A phenylalanine, set among the acidic side chains of a helix, marked the binding site on the target, a bacterial plasmid stabilization system protein.

Target: MTQRYAVLFSCEAEEDLEGLFDHLVECELASAAGDLEEPERALQAIRSAGLFLSHSPFSCRKAGASSFVRELIIPFGAQGYVALFEIVDAATVTIGAVRRQRESDYHR

Starting minibinder: SMLAEFLEAFRGKTEQERLEIFLRLRREYRRAVSRLYPEPGLNEPFIRAMSEFNDAGLAALKRAMEAD

Structure prediction before any mutation:
Amino acid sequence: MTQRYAVLFSCEAEEDLEGLFDHLVECELASAAGDLEEPERALQAIRSAGLFLSHSPFSCRKAGASSFVRELIIPFGAQGYVALFEIVDAATVTIGAVRRQRESDYHR
Amino acid sequence: SMLAEFLEAFRGKTEQERLEIFLRLRREYRRAVSRLYPEPGLNEPFIRAMSEFNDAGLAALKRAMEAD
Repeated sequence: MTQRYAVLFSCEAEEDLEGLFDHLVECELASAAGDLEEPERALQAIRSAGLFLSHSPFSCRKAGASSFVRELIIPFGAQGYVALFEIVDAATVTIGAVRRQRESDYHR
Repeated sequence: SMLAEFLEAFRGKTEQERLEIFLRLRREYRRAVSRLYPEPGLNEPFIRAMSEFNDAGLAALKRAMEAD
């Protein structure tokens, strides 16, 4: 029997997603080669990656000392995103933050 | 329609003004939708409502850019 987790976004994580979207719209609108469809595709990629956590949250690397606080690497475009999450109990994963991926994230 | 409302709001505006209007309206809309669908997690009604809003606003931005 495969274990499944309910995947939740905290209020802070939802605000992170909205801030990322707004920033991406600004970037795409300012660029001569900008693609106004890209910000929505980025949000879709982040939310779709959350489905991985419903099945395999322990497959993600640890974010610190606790085995229950981990990071999900979300490939998208040239850089991607990182979701910080907690395995709250046997049935619940909560994503607490989302940010753009940094160069240091590639070396772990 | 949502698209028609955006196009009216963008009439006579610069691209920067339209962006600021869109982002302000989006924040207001998100707040309202969050009150209608307060469930935590992968909240399908919330996501659908925001996607429809974003699609209309971005389409209006694109149309306004092309008309200028």

That residue, target Phe21, met Phe22 and Arg26 from binder helix 2 and Asn54 from helix 3. The loop between these helices lay beside a target strand. All structures, and all gains or losses in binding, were computed rather than measured. Each round mutated the incumbent, the best design so far.

## Round 1: L42F

Our model suggested that L42F enhanced recognition of the target. In the binder loop, Leu42 had rested on target Phe9 and Leu51. The larger ring also reached Val7, Arg47 and Gly50, probably covering this mostly nonpolar patch more fully. The mutation was kept.

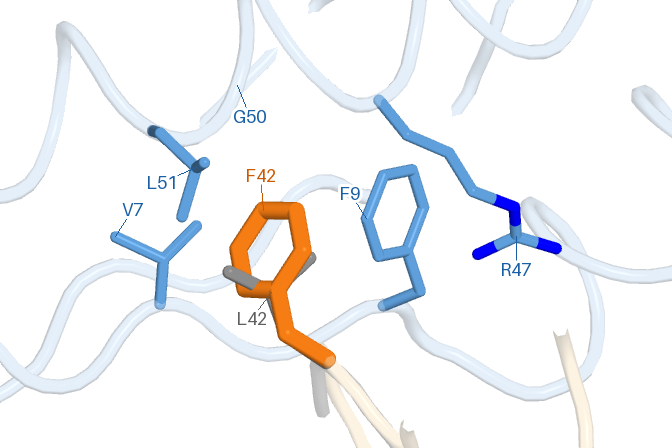
L42F, with the old side chain gray, the new one orange, and target Val7, Phe9, Arg47, Gly50 and Leu51 blue. The close-ups each come from a single predicted structure, whose polar contacts are dashed; the discussion ignores those that don't recur across predictions.

## Round 2: P40R/M65K

The predicted outcome of P40R/M65K was a much more stable complex. Loop residue Pro40 had only grazed the target strand, whereas arginine lay along target Phe9, Ser10, Cys11 and Glu14. On helix 3, Lys65 replaced methionine's marginal contact with a hydrogen bond to the backbone of target Leu29. Both added positive charge, which plausibly suited this acidic surface, and they were carried forward together.

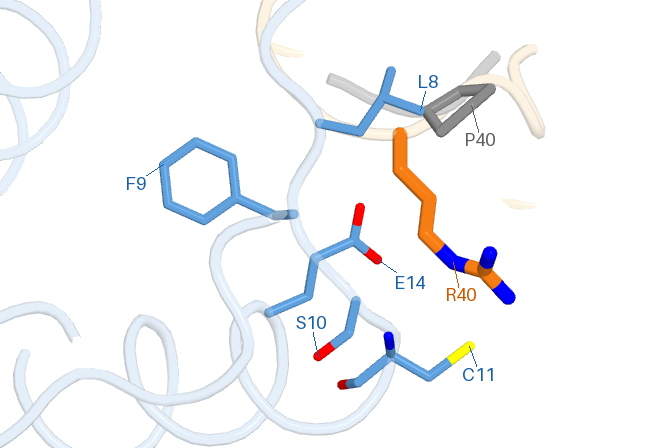
P40R beside target Phe9, Ser10, Cys11 and Glu14.

## Round 3: E15R/F42L/D55I

Introduced into the binder, E15R/F42L/D55I improved the predicted affinity. Arg15, on helix 2, retained glutamate's contact with target Leu29, and Leu42 gave up target Phe9. On helix 3, Ile55 brushed target Glu40, where aspartate had held no lasting contact. Binder Arg40 also gained a salt bridge to target Glu14. Removing two carboxylates may have eased repulsion, though no mutation was tested alone. This variant became the incumbent.

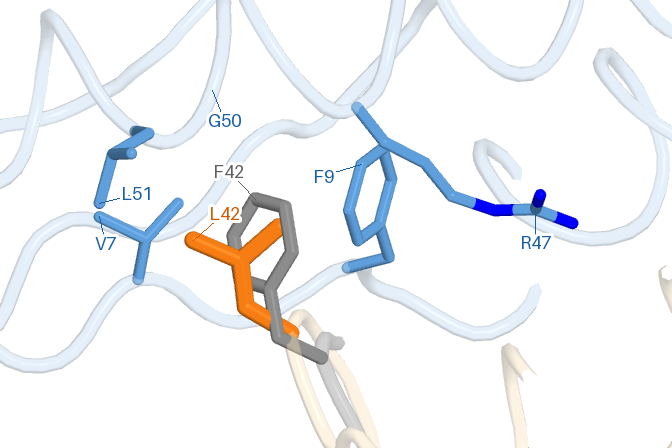
F42L among target Val7, Phe9, Arg47 and Leu51.

## Round 4: I55D/L61V/K62L

Our model suggested that I55D/L61V/K62L greatly hindered recognition. Along helix 3, Asp55 and Val61 lost their predecessors' light contacts, while Leu62 settled against target Leu36. Binder Phe22 and Leu58 came off target Val25 and Phe21, respectively, suggesting a looser central interface. The incumbent stayed.

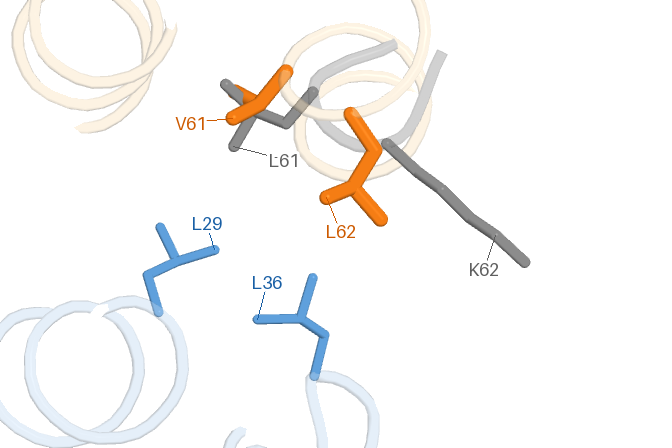
K62L and L61V near target Leu29 and Leu36, with the old binder superimposed on the new pose.

## Round 5: N54I/K62Y

The computed outcome of N54I/K62Y was severe destabilization. Binder Asn54 had leaned on target Phe21 and hydrogen-bonded to Glu40, a bond isoleucine's side chain cannot make. Binder Lys62 had only skimmed target Leu36. The variant could not be placed reliably, so the cause remained uncertain, and it was dropped.

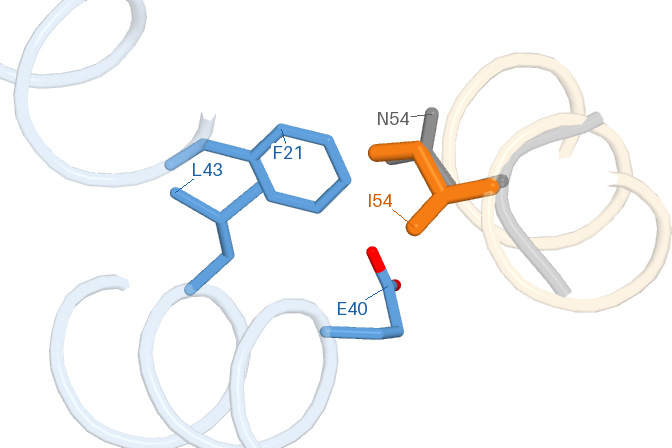
N54I overlaid on the incumbent's pose, near target Phe21, Glu40 and Leu43.

## Round 6: L42F/L58Y/K62I

With L42F/L58Y/K62I, expected affinity was badly compromised. Leu58, on helix 3, had fitted against target Phe21 and Val25, where tyrosine might be too bulky. Binder Phe42 had helped earlier, casting suspicion on the other two mutations, but no dependable pose emerged to explain the result. None was kept.

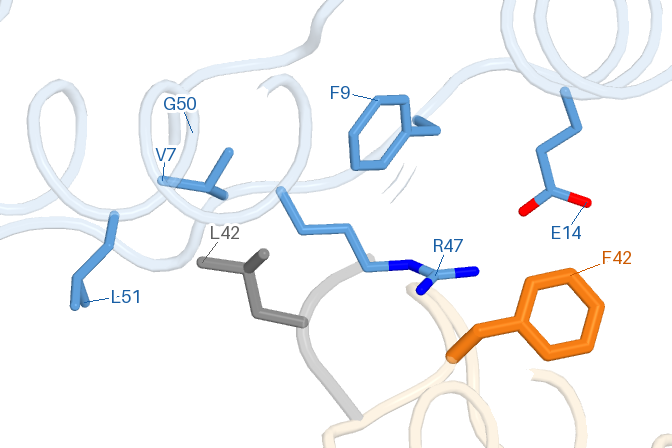
L42F overlaid on the incumbent's pose, near target Val7, Phe9, Arg47 and Leu51.

## Round 7: R26E/K65F

Our model suggested that R26E/K65F sharply impaired recognition. Binder Arg26 had formed salt bridges with target Glu18 and Asp22. Glutamate lost both and, in a shifted pose, sat near the similarly charged target Glu40. Binder Phe65 touched target Leu29 but lacked lysine's hydrogen bonds to the Leu29 and Ser31 backbone. Either loss could have mattered, and the incumbent held.

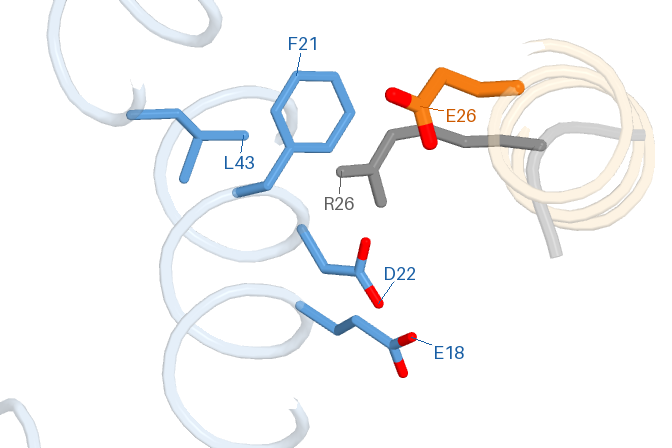
R26E facing target Glu18, Phe21 and Asp22.

## Round 8: R26A/K62E

The modelled outcome of R26A/K62E was a far less stable complex. Binder Ala26 no longer engaged the target, while Glu62, like lysine, hardly met target Leu36. Binder Arg30 and Arg40 also lost their salt bridges to target Glu14. Both mutations made the binder less positive, probably weakening its attraction to the acidic helix, and both were discarded.

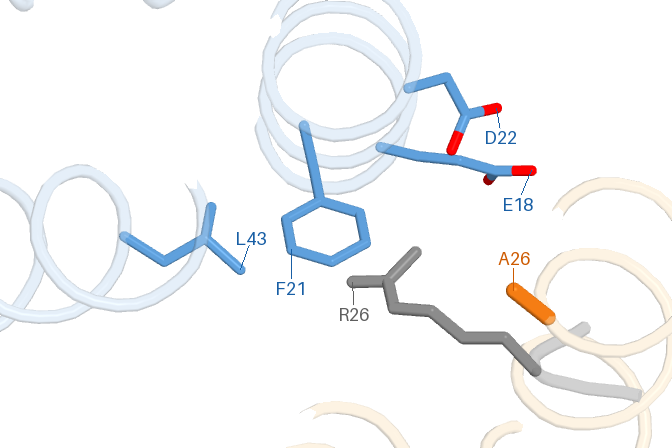
R26A opposite target Glu18, Phe21 and Asp22.

## Round 9: R40Y/L58V

Introduced together, R40Y/L58V gave a much lower predicted affinity. In the loop, Tyr40 touched target Cys11 instead of pairing with Glu14. The shorter binder Val58 left target Phe21 and Val25 for Leu36. The new contacts apparently could not repay the lost charge pairing and central packing, so the incumbent remained.

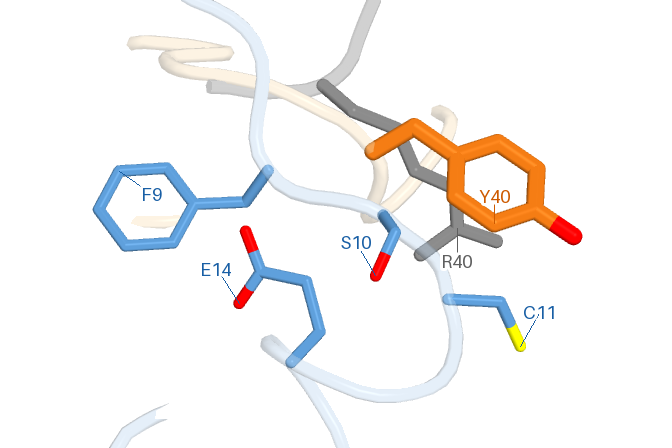
R40Y beside target Phe9, Cys11 and Glu14.

## Round 10: R15P/L23P/G41N

Our model suggested that R15P/L23P/G41N strongly hindered recognition. In the loop, Asn41 made hydrogen bonds to target Glu14 and Arg47 that glycine had lacked. However, Pro15 lost target Leu29, Pro23 scarcely reached target Asp22, and binder Phe22 left target Phe21 and Val25. Proline has no backbone amide hydrogen and may have distorted helix 2. The variant was set aside.

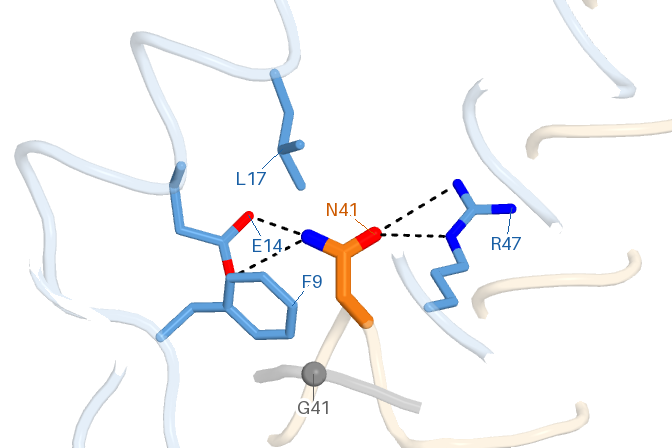
G41N near target Phe9, Glu14 and Arg47, with the old binder superimposed on the new pose.

## Round 11: G41L/L42W/I47W

The predicted outcome of G41L/L42W/I47W was essentially unchanged stability. Binder Leu41 lay against target Leu8, and Trp42 added target Phe9, Ile46 and a hydrogen bond to the Gly50 backbone, while losing Leu51. On helix 3, Trp47 kept target Arg47 and added Phe9. The contacts did not explain why this extra packing brought no gain. The incumbent was retained.

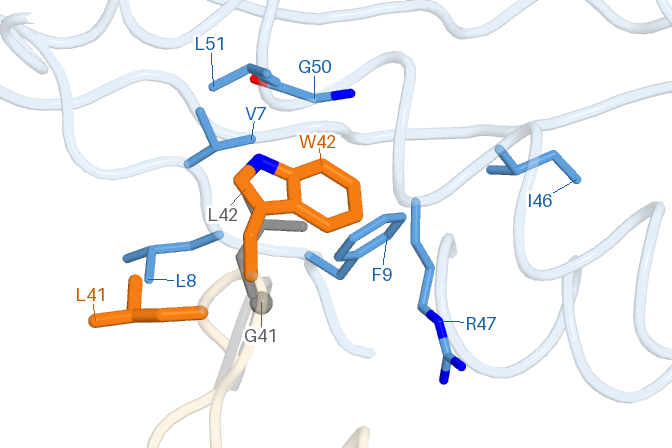
L42W and G41L beside target Leu8, Phe9, Ile46 and Gly50.

## Round 12: G41I/L61I

With G41I/L61I, computed affinity fell steeply. Both binder positions had made only glancing contacts, and now Ile41 met target Val7 and Ile61 met target Leu29. The binder shifted, however, separating its Arg26 from target Asp22 and bringing its Arg30 near target Arg47. Poorer charge matching may have outweighed the local packing. Neither mutation was kept.

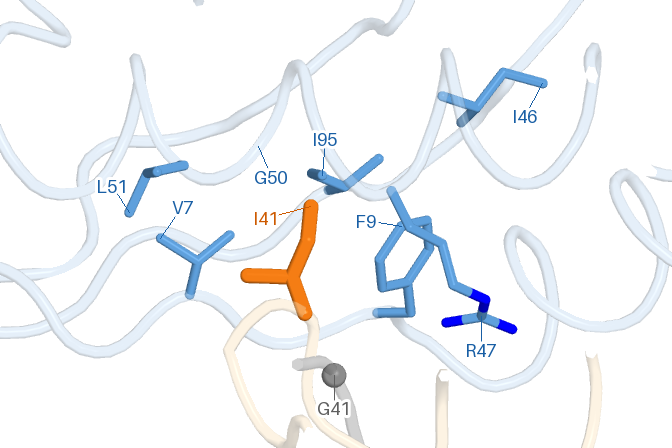
G41I near target Val7, Phe9 and Arg47.

## Round 13: L19Y/N54M/L58M

Our model suggested that L19Y/N54M/L58M greatly weakened recognition. On helix 2, Tyr19 traded target Glu26 for Val25, Leu36 and a hydrogen bond to the Gly34 backbone. Binder Met54 lost the hydrogen bond to target Glu40, and Met58 moved from target Phe21 and Val25 to Leu36 and Glu37. The longer side chains seemed to favor a displaced pose, and the incumbent stood.

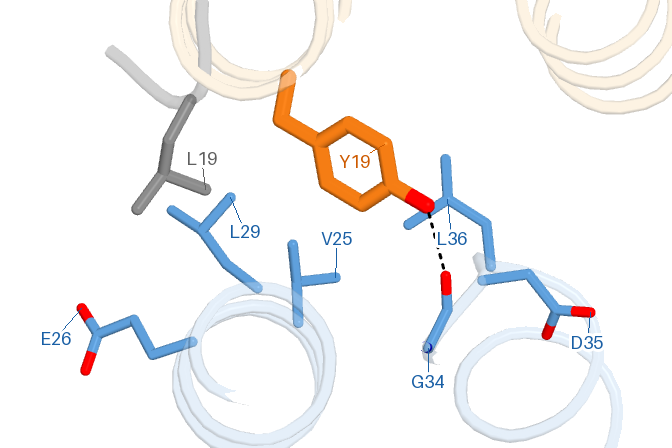
L19Y among target Val25, Leu29, Gly34 and Leu36.

## Round 14: L61Y

The computed outcome of L61Y was a strongly destabilized complex. On helix 3, Leu61 had lightly touched target Val25, Leu29 and Leu36. Tyrosine lay against target Asp35 and Leu36, the pose moved, and binder Phe22 lost target Val25. The ring was probably too large for the original fit and was not adopted.

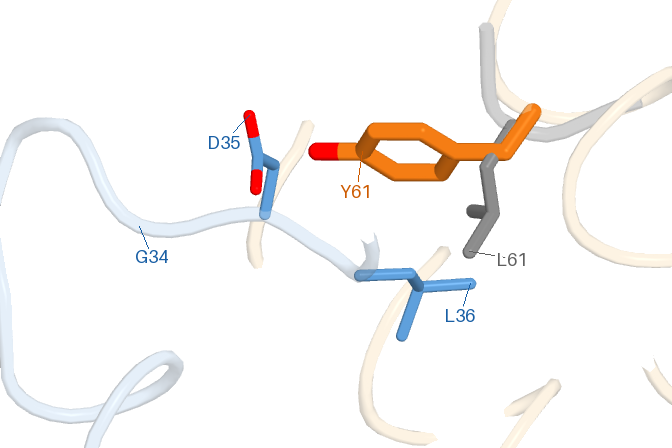
L61Y by target Gly34, Asp35 and Leu36, with the old binder superimposed on the new pose.

## Round 15: L61M

Introduced alone, L61M lowered the predicted affinity. Methionine grazed target Val25, Leu29 and Leu36 just as leucine had, so local contacts offered no explanation, although the distant binder Arg40 lost its salt bridge to target Glu14. Leucine stayed.

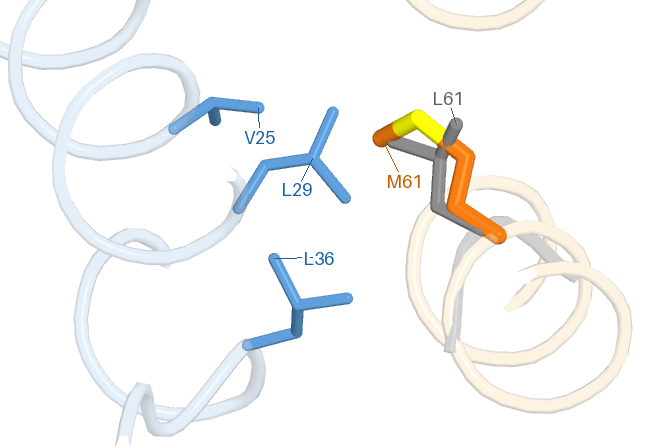
L61M near target Val25, Leu29 and Leu36.

## Round 16: I47T

Our model suggested that I47T had little effect on recognition. On helix 3, threonine rested against target Arg47 as isoleucine had, implying that a smaller, more polar side chain sufficed. The incumbent was unchanged.

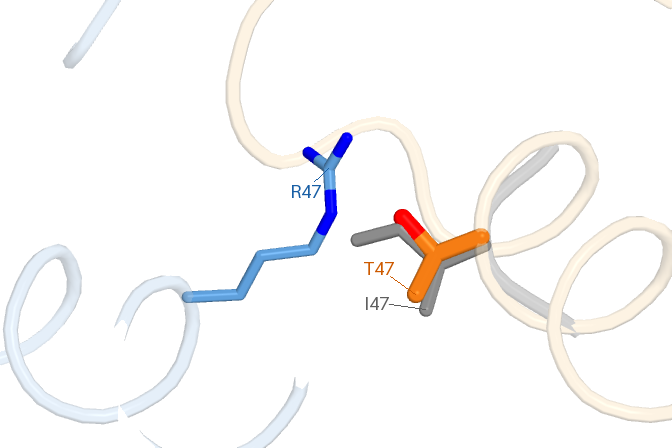
I47T against target Arg47.

## What the predictions favored

The best design overall came from round 3 and ranked far above the start. It carried E15R/P40R/D55I/M65K, with position 42 back to leucine.

Final sequence: SMLAEFLEAFRGKTRQERLEIFLRLRREYRRAVSRLYPERGLNEPFIRAMSEFNIAGLAALKRAKEAD

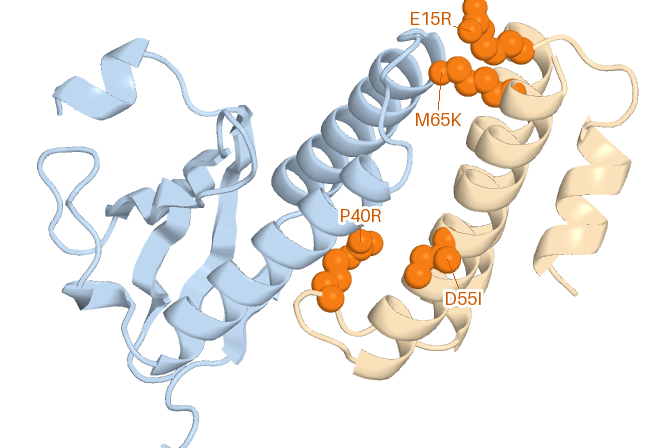
The final complex, with the target pale blue, the binder pale orange and the E15R/P40R/D55I/M65K side chains as orange spheres.

The predictions favored positive charge around a closely fitted nonpolar center. Binder arginines at 26, 30 and 40 paired with the target's acidic stripe of Glu14, Glu18 and Asp22, while binder Phe22 and Leu58 covered target Phe21 and Val25. Hydrogen-bond donors completed the fit, with binder Ser51 and Asn54 meeting target Glu40, and binder Lys65 reaching the target backbone. Binder position 42 suited a sizeable hydrophobic residue, 47 tolerated threonine, and 61 did best as leucine despite its light contacts.

The models argued against added acidic residues, prolines in helix 2, and replacement of binder Arg26, Asn54 or Leu58, although that evidence came from combined mutations. New contacts at the rim did not improve predicted binding when the central packing or salt bridges were lost along the way.